# A nanobody against a DUF3011 domain-containing protein

Our target is a DUF3011 domain-containing protein from an unclassified Endozoicomonas.

Target sequence: MKFWIFLSSLLMSGITVAGDYRTCSISHGQISQCGGKYTGAAVIKNNGAYRQCEITQGRVSGCDRKYSGSAVVPDKGIYRQCKITTGSVSFCSVRFNGTLPVYRR

Starting nanobody, numbered sequentially along the chain: QVQLVESGGGSVQAGGSLRLSCAASGNTRSIDDMGWFRQAPGKEREGVAALTTRDGITYYADSVKGRFTVSLDNAKNTVYLQMNSLKPEDTALYYCAAWKKTGSGSPYFSKYEYYWGQGTQVTVSA

Predicted starting complex, target first:
Amino acid sequence: MKFWIFLSSLLMSGITVAGDYRTCSISHGQISQCGGKYTGAAVIKNNGAYRQCEITQGRVSGCDRKYSGSAVVPDKGIYRQCKITTGSVSFCSVRFNGTLPVYRR
Amino acid sequence: QVQLVESGGGSVQAGGSLRLSCAASGNTRSIDDMGWFRQAPGKEREGVAALTTRDGITYYADSVKGRFTVSLDNAKNTVYLQMNSLKPEDTALYYCAAWKKTGSGSPYFSKYEYYWGQGTQVTVSA
């Protein structure tokens, strides 16, 4: 009787990779390529609402109040320039092309 | 520093039309966008339609596309919302809004200061 299945399952279980924010290229609203860890300000969803947050070496170090303004955010898996009102997306435009910080595993 | 005055609200039957107007006054040269929000009883305020004042690019909520048209008269600093094929679900308090960009932005976000009107009621009966 062969027992090789149990060894494979044990090696894969319990392994998780913490993610971080990377500078990524976006082509027609979709991630195409990601580079190094991001440091700087970003508008991201944090604690249930969009906020301007500070990111240090790919990790969130602090967030402000609910954001109002324009930002590039994912809209049903597509990155678009959107208008944000008190932390919530109000309107979205065409698909974004460019670079922005994106959370990656 | 920007005042917004709405008009044109009222009651209509389903299938009818209304045109809302919003006149801006004060320091209007720095307004980047103008538009309309609405709030129905028991719901959060939602965006309806907006446009950029410089380029005329328009934005619409999915629920109003093809029925509502936002437009701007630059000479009068007045934004309009033409509402056609009205449904009972369009019943709400409609707010005019104006956005002014505050300070330098980054390539992918810019903060805005918002100005709001007092709202005008639209009621659509079945």

Every structure and binding effect here is a computer prediction, with nothing measured.

## 1. Y108→W

We begin in the binder's CDR3 with Y108→W. The tyrosine rests against the target's V72, L100 and P101, hydrogen-bonds to Y38, and pairs its backbone with V72.

This design is disfavored by the calculation, and the starting sequence remains our incumbent, the best so far. No reliable bound structure emerges. Perhaps the larger ring fits poorly with the loop as it stands.

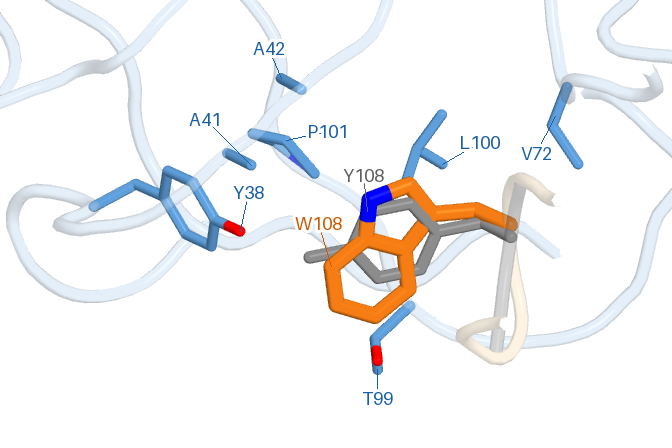
Y108→W near the target's Y38, V72, L100 and P101, with the old side chain gray, the new one orange and target residues blue. These views use one predicted model apiece and draw its polar contacts as dashes; only those that persist from model to model count as bonds in the text.

## 2. S110→A and Y112→H

Further along CDR3, we pair S110→A with Y112→H. The serine makes backbone hydrogen bonds with the target's Y67 and S70. The tyrosine pairs its backbone with S68, lies over G69 and S70, and hydrogen-bonds to K83.

Predicted affinity is about the same, so the incumbent stays. Alanine preserves the backbone bonds, suggesting that the serine hydroxyl is dispensable. Histidine keeps S68 and G69 but lets go of S70 and K83, while the binder's D33 settles against K83.

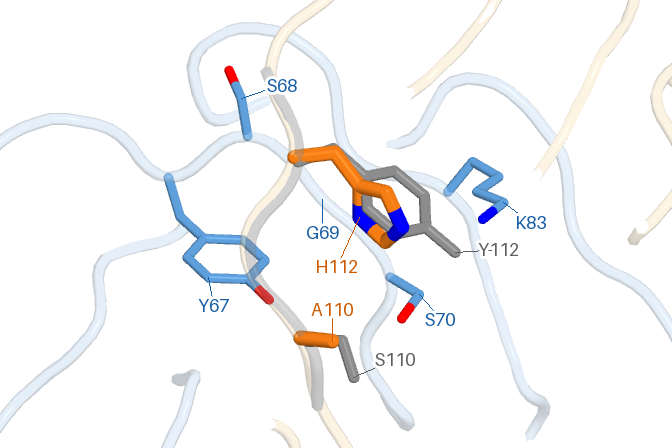
S110→A and Y112→H beside target residues Y67 to S70 and K83.

## 3. S110→D and K111→E

Now take two acidic swaps, S110→D and K111→E. Alongside the serine's backbone bonds, the lysine leans on the target's Y67 and has a backbone hydrogen bond to it.

The pair is predicted to diminish binding and is dropped. Its placement is uncertain. Added negative charge near the target's D64 may be unwelcome, but we cannot separate the two swaps.

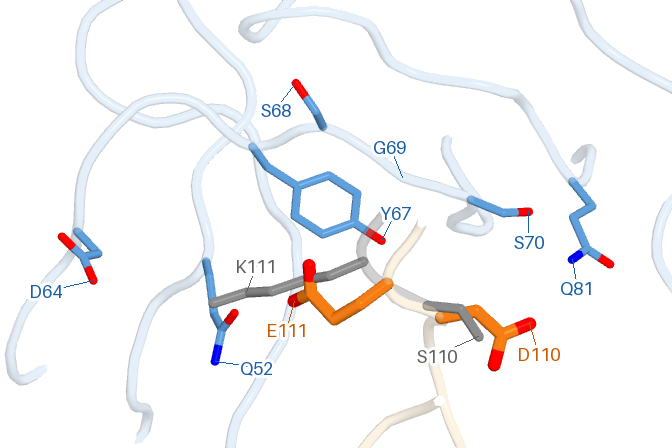
S110→D and K111→E with the target's D64, Y67 and S70.

## 4. K111→G

What about K111→G alone? This removes the binder side chain that lies along the target's Y67.

The design is inferior by the score and has no dependable pose, so we keep lysine. Glycine can still form backbone bonds, which suggests that the cost lies in lost packing or a floppier loop.

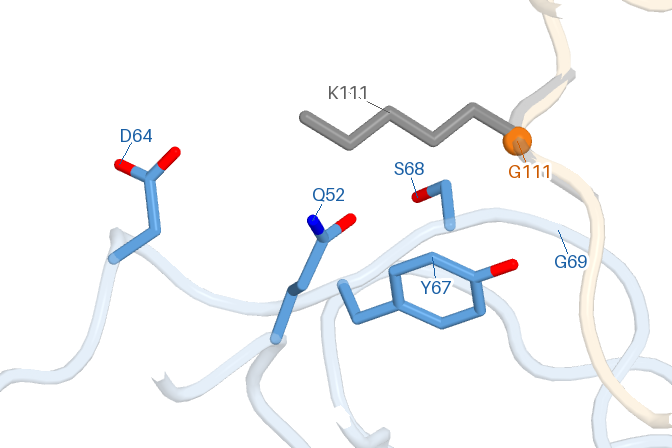
K111→G near the target's Y67, S68 and G69.

## 5. Y114→M

Next is Y114→M, late in CDR3. This tyrosine sits against the target's S68 and T85, with hydrogen bonds to T85 and the backbone of I84.

Predicted affinity is lower, and tyrosine stays. The complex is too uncertain to inspect, but methionine offers neither a flat ring nor a hydroxyl, and this polar patch plausibly uses both.

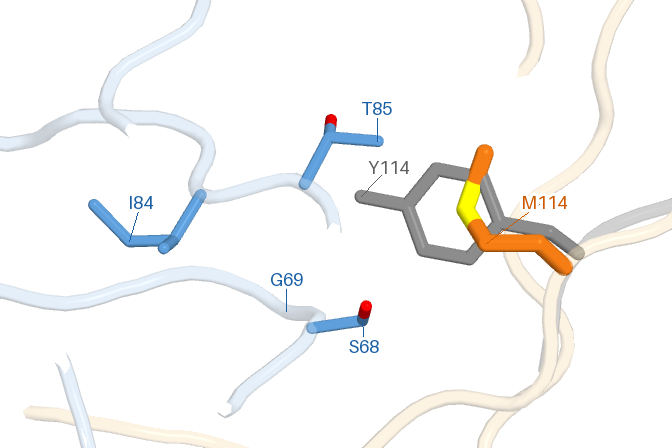
Y114→M beside the target's S68, I84 and T85.

## 6. D33→N and W99→I

Here we combine D33→N in CDR1 with W99→I in CDR3. The aspartate forms a salt bridge with the target's K83, and the tryptophan touches F91.

The calculation strongly disfavors the design and finds no convincing pose, leaving the incumbent in place. We have removed both a complementary charge and a broad aromatic surface, and either loss could be responsible.

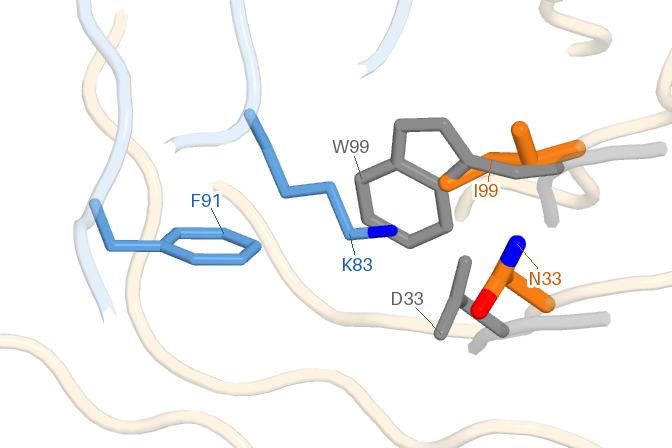
D33→N and W99→I with the target's K83 and F91.

## 7. Y112→K

With Y112→K, a flexible cation replaces the binder ring that covers the target's G69 and S70 and hydrogen-bonds to K83.

The swap is predicted to diminish binding, and we set it aside. Without a trustworthy structure, we can only infer that lysine covers this strand poorly and may be repelled by K83.

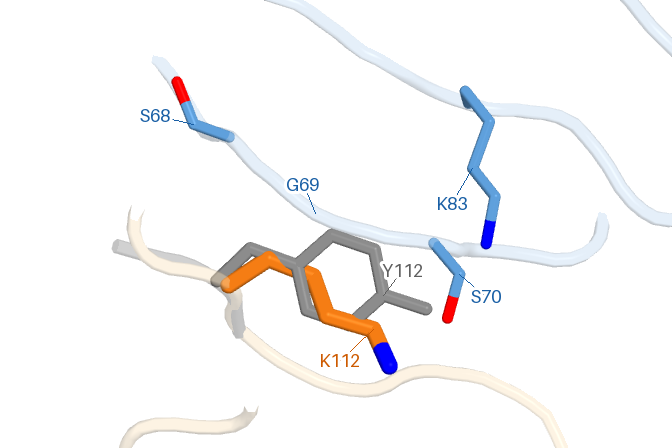
Y112→K beside the target's G69, S70 and K83.

## 8. F109→L and S110→N

Consider F109→L together with S110→N. The binder's phenylalanine sits among the target's A41, A42, V43, Q52, Y67 and A71, while the serine next to it makes backbone bonds with Y67 and S70.

Predicted affinity is higher, and this becomes the incumbent. Leucine keeps to A41, A42 and V43, and asparagine preserves the backbone bonds. The binder's Y59 loses the target's C92, and its K111 loses the backbone bond to Y67. A shrinking set of contacts does not explain the gain. Leucine may fit the hydrophobic patch more comfortably, but neither swap is tested alone.

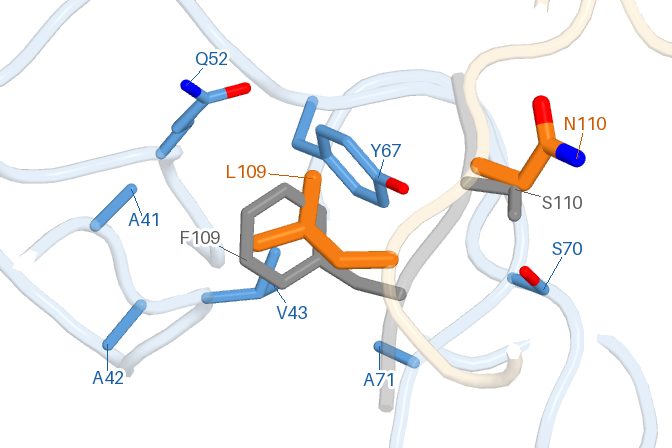
F109→L and S110→N among the target's A41, A42, V43, Y67 and S70.

## 9. K111→P and Y112→K

On that background come K111→P and Y112→K. The binder's K111 still touches the target's Y67, and its Y112 spans S68, G69, S70 and K83.

By the score, this design is far inferior, so neither swap is kept. No clear binding mode is found. Lysine at 112 has already been disfavored alone, and proline may also distort a backbone that pairs with the target.

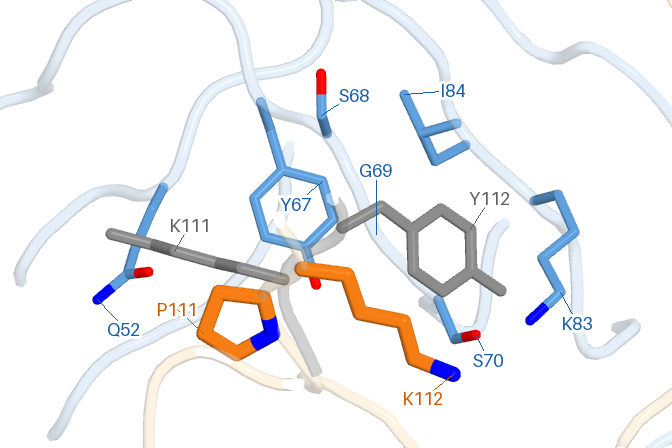
K111→P and Y112→K along target residues Y67 to S70 and K83.

## 10. D33→K and Y59→E

We turn to D33→K in CDR1 and Y59→E in CDR2. The aspartate is the salt-bridge partner of the target's K83, and the tyrosine lies across K83, F91 and S93.

Predicted affinity is much lower, the pose is unresolved, and the incumbent holds. Lysine would face a like charge, while glutamate would give up aromatic packing. Either could explain the drop.

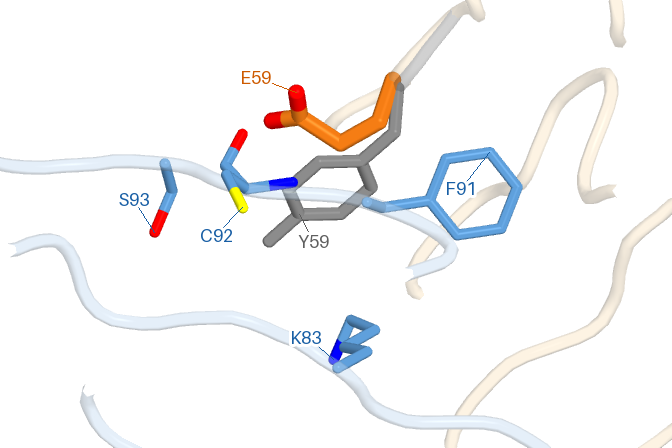
Y59→E near the target's K83, F91 and S93, with the variant laid onto the earlier design's pose.

## 11. T28→I

The swap T28→I is in CDR1, where the binder's threonine makes no lasting contact with the target.

The calculation favors it, and we have a new incumbent. Isoleucine makes no lasting contact either, but things change in CDR3. The binder's S106 and P107 gain backbone hydrogen bonds with the target's S70, and P107 pairs with the backbone of A71, while the binder's Y112 loses its hydrogen bond to K83. An indirect effect on loop shape is possible, though the contacts do not show how it would arise.

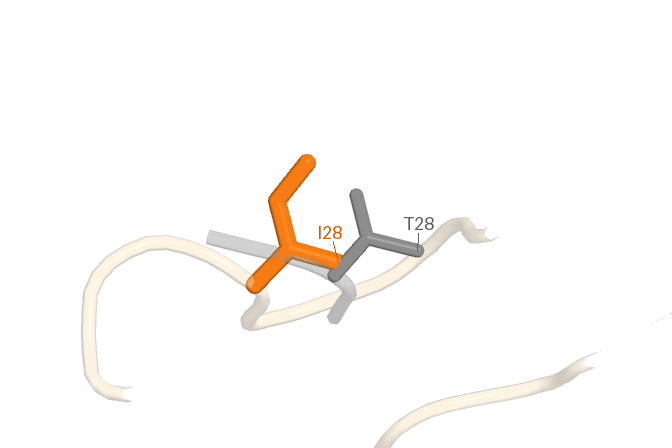
T28→I, with no target residue close enough to be drawn.

## 12. Y112→A

Now Y112→A trims the binder's ring to a methyl group. In the incumbent, that ring rests on the target's G69, S70 and K83, with the backbone paired to S68.

This is predicted to diminish binding sharply, and we discard it. The model cannot place the binder reliably. Glycine and serine leave a shallow target surface, which probably needs a broad side chain to cover it.

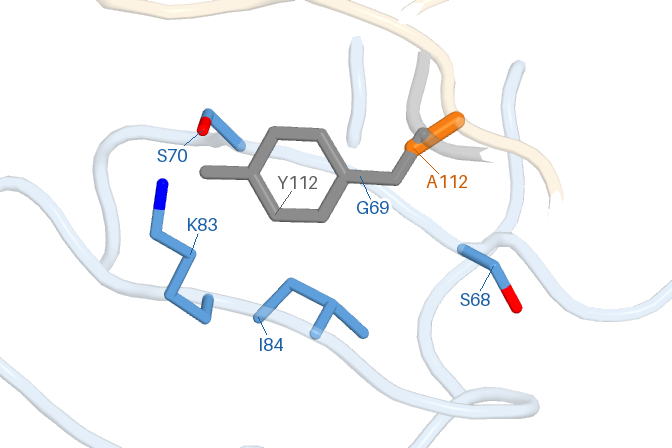
Y112→A over the target's G69, S70 and K83.

## 13. A50→K

In CDR2 we try A50→K. The binder's small alanine sits directly against the target's F91.

The design is far inferior by the score, so alanine stays. There is no credible complex to examine, but a long, charged side chain would likely crowd F91 and bring positive charge close to the target's K83.

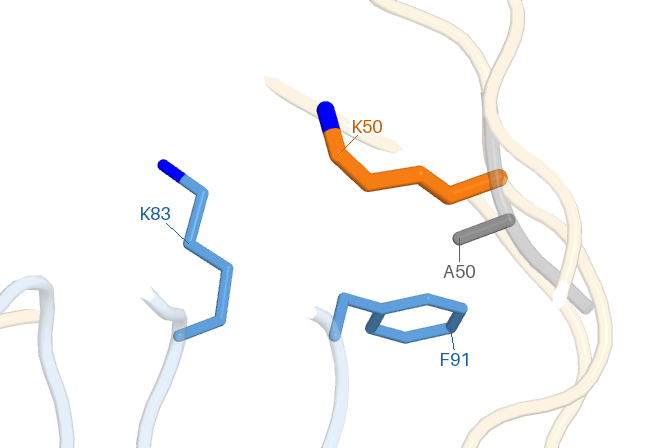
A50→K beside the target's F91 and K83.

## 14. Y108→F and Y112→S

This design joins Y108→F with Y112→S. In the incumbent, the first tyrosine touches the target's V72, L100 and P101, and the second covers G69, S70 and K83.

The pair is heavily disfavored by the calculation and goes no further. Its pose is indeterminate. Given the alanine result, losing the ring at 112 could be enough, so we learn little about phenylalanine at 108.

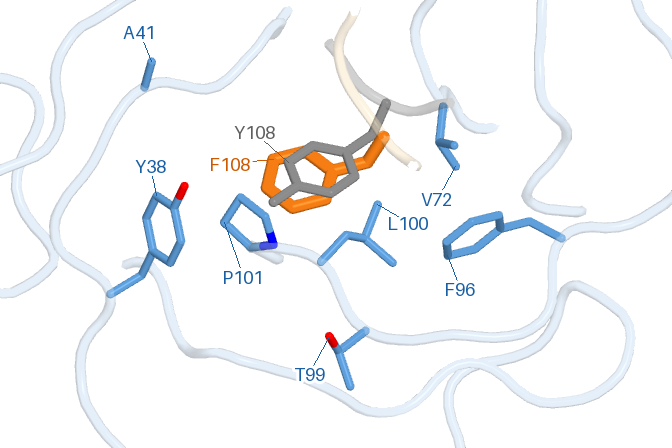
Y108→F near the target's V72, L100 and P101.

## 15. Y59→H and Y112→F

Next come Y59→H and Y112→F. The binder's Y59 currently touches the target's K83 and F91, while its Y112 lies on G69, S70 and K83.

The score barely separates this design from the incumbent, which we retain. Phenylalanine reproduces the tyrosine's contacts, suggesting that the ring matters more than the hydroxyl. Histidine keeps F91 and trades K83 for S93. The salt bridge from the binder's D33 also disappears, so it may not be indispensable.

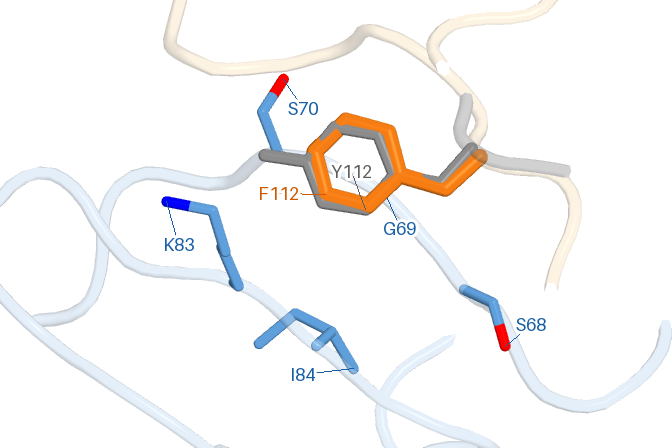
Y112→F against the target's G69, S70 and K83.

## 16. Y59→G and Y112→I

At the same positions, we try Y59→G and Y112→I. These replace the binder's rings on the target's F91 and on G69 and S70, both of which also touch K83.

Predicted affinity is far lower, with no settled pose, and both swaps are dropped. Glycine offers no side chain, and branched isoleucine probably cannot lie flat as a ring does. We cannot apportion the loss between them.

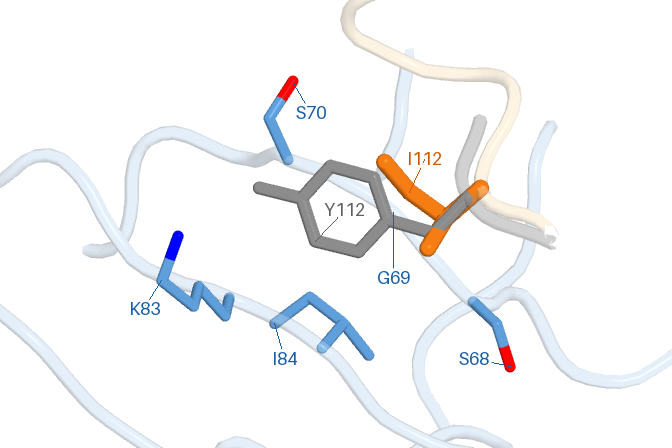
Y112→I near the target's G69, S70 and K83, with the variant laid onto the earlier design's pose.

## 17. Y112→N

With Y112→N, a small polar amide takes the place of the binder's ring over the target's G69, S70 and K83.

The calculation disfavors it by a wide margin, and tyrosine remains. We get no dependable structure. Asparagine can hydrogen-bond, but that apparently does not make up for the missing aromatic surface.

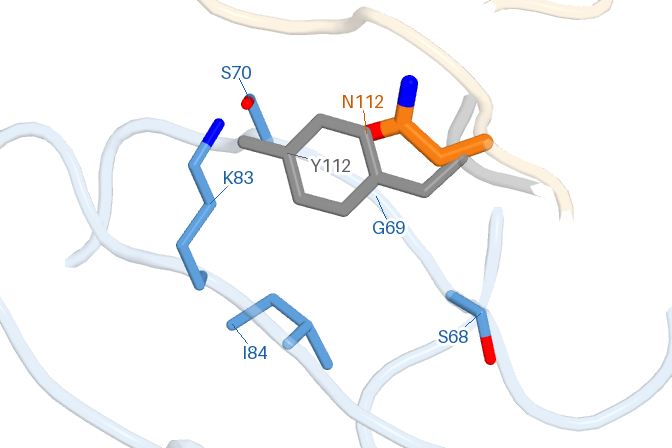
Y112→N beside the target's S68, G69, S70 and K83.

## 18. Y108→W

We return to Y108→W, now in a binder carrying I28, L109 and N110. Here the tyrosine rests on the target's V72, L100 and P101, without its original hydrogen bonds.

This time the swap is predicted to boost binding, and it joins the incumbent. Tryptophan keeps those contacts, reaches F96, and hydrogen-bonds to the backbone of T99. Its larger ring and NH group appear to suit this hydrophobic patch with an accessible backbone. Why the reversal from design 1? The intervening swaps may have reseated the loop, though we cannot say which one matters.

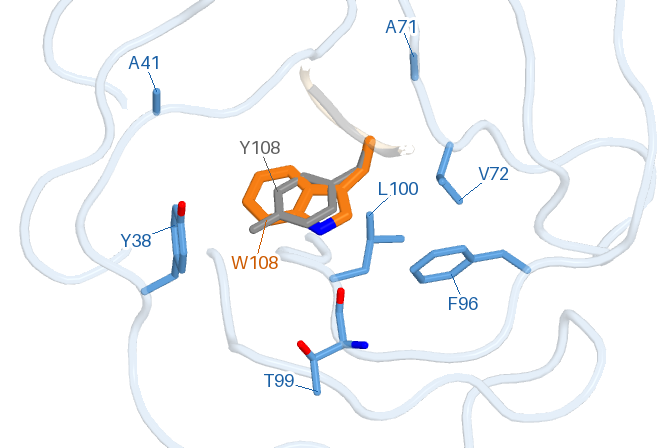
Y108→W among the target's V72, F96, T99 and L100.

## 19. Y112→L

The swap Y112→L puts an aliphatic side chain where the binder's ring now touches the target's S68, G69, S70 and K83.

By the score, the design is much inferior, and the incumbent stands. Leucine keeps the backbone pairing with S68 but packs only against G69. The binder's S106 and P107 also lose their backbone bonds with the target's S70 and A71. Contacts gained from the binder's W99 to F91, and from its L109 and K111 to Y67, do not compensate. Hydrophobicity alone seems insufficient, and the ring may help seat the whole loop.

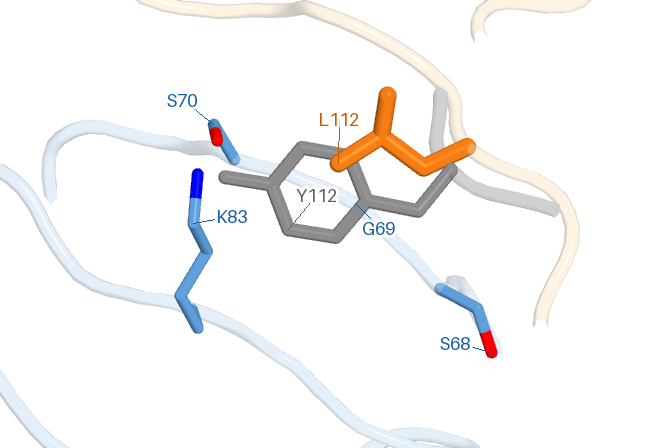
Y112→L beside the target's S68, G69, S70 and K83.

## What this target wants

The best overall is design 18, carrying T28→I, Y108→W, F109→L and S110→N. It is far superior to the start by the score, and its interface is predicted with confidence.

Final sequence: QVQLVESGGGSVQAGGSLRLSCAASGNIRSIDDMGWFRQAPGKEREGVAALTTRDGITYYADSVKGRFTVSLDNAKNTVYLQMNSLKPEDTALYYCAAWKKTGSGSPWLNKYEYYWGQGTQVTVSA

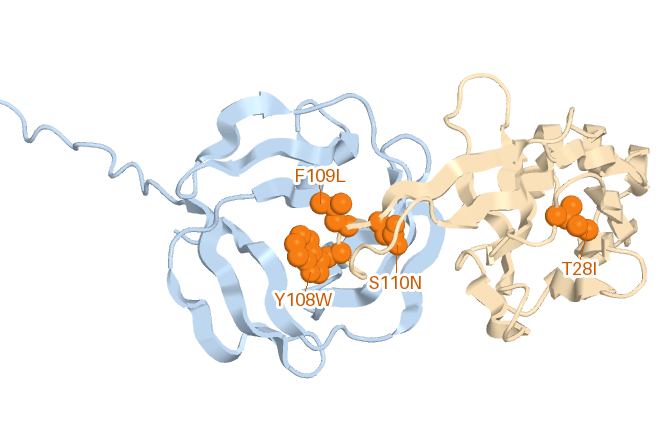
The final complex, with the target pale blue, the binder pale orange and side chains that differ from the start shown as orange spheres.

The predictions favor a CDR3 that hydrogen-bonds along the target's Y67 to A71, using the backbone around binder positions 106, 107, 110 and 112. Position 112 wants an aromatic ring over G69 and S70. Tyrosine serves, and phenylalanine and histidine are tolerated in paired swaps, whereas small, aliphatic or positively charged replacements are disfavored.

Nearby, the calculation favors tryptophan at binder position 108 against the target's V72, F96, L100 and P101, but only in the later background. It also favors leucine at 109, on A41 to V43, together with asparagine at 110. Isoleucine at 28 appears to help indirectly. Keep the binder's K111 against the target's Y67, and its Y114 against S68 and T85.

Around the target's K83 and F91, the predictions support keeping the binder's acidic D33, small A50, and aromatic Y59 and W99, although only A50 is tested alone. The framework's F37 and W116, both untested, add packing at the target's T85. Avoid positive charge near K83, the acidic pair at binder positions 110 and 111, glycine at 111, and above all the loss of the ring at 112.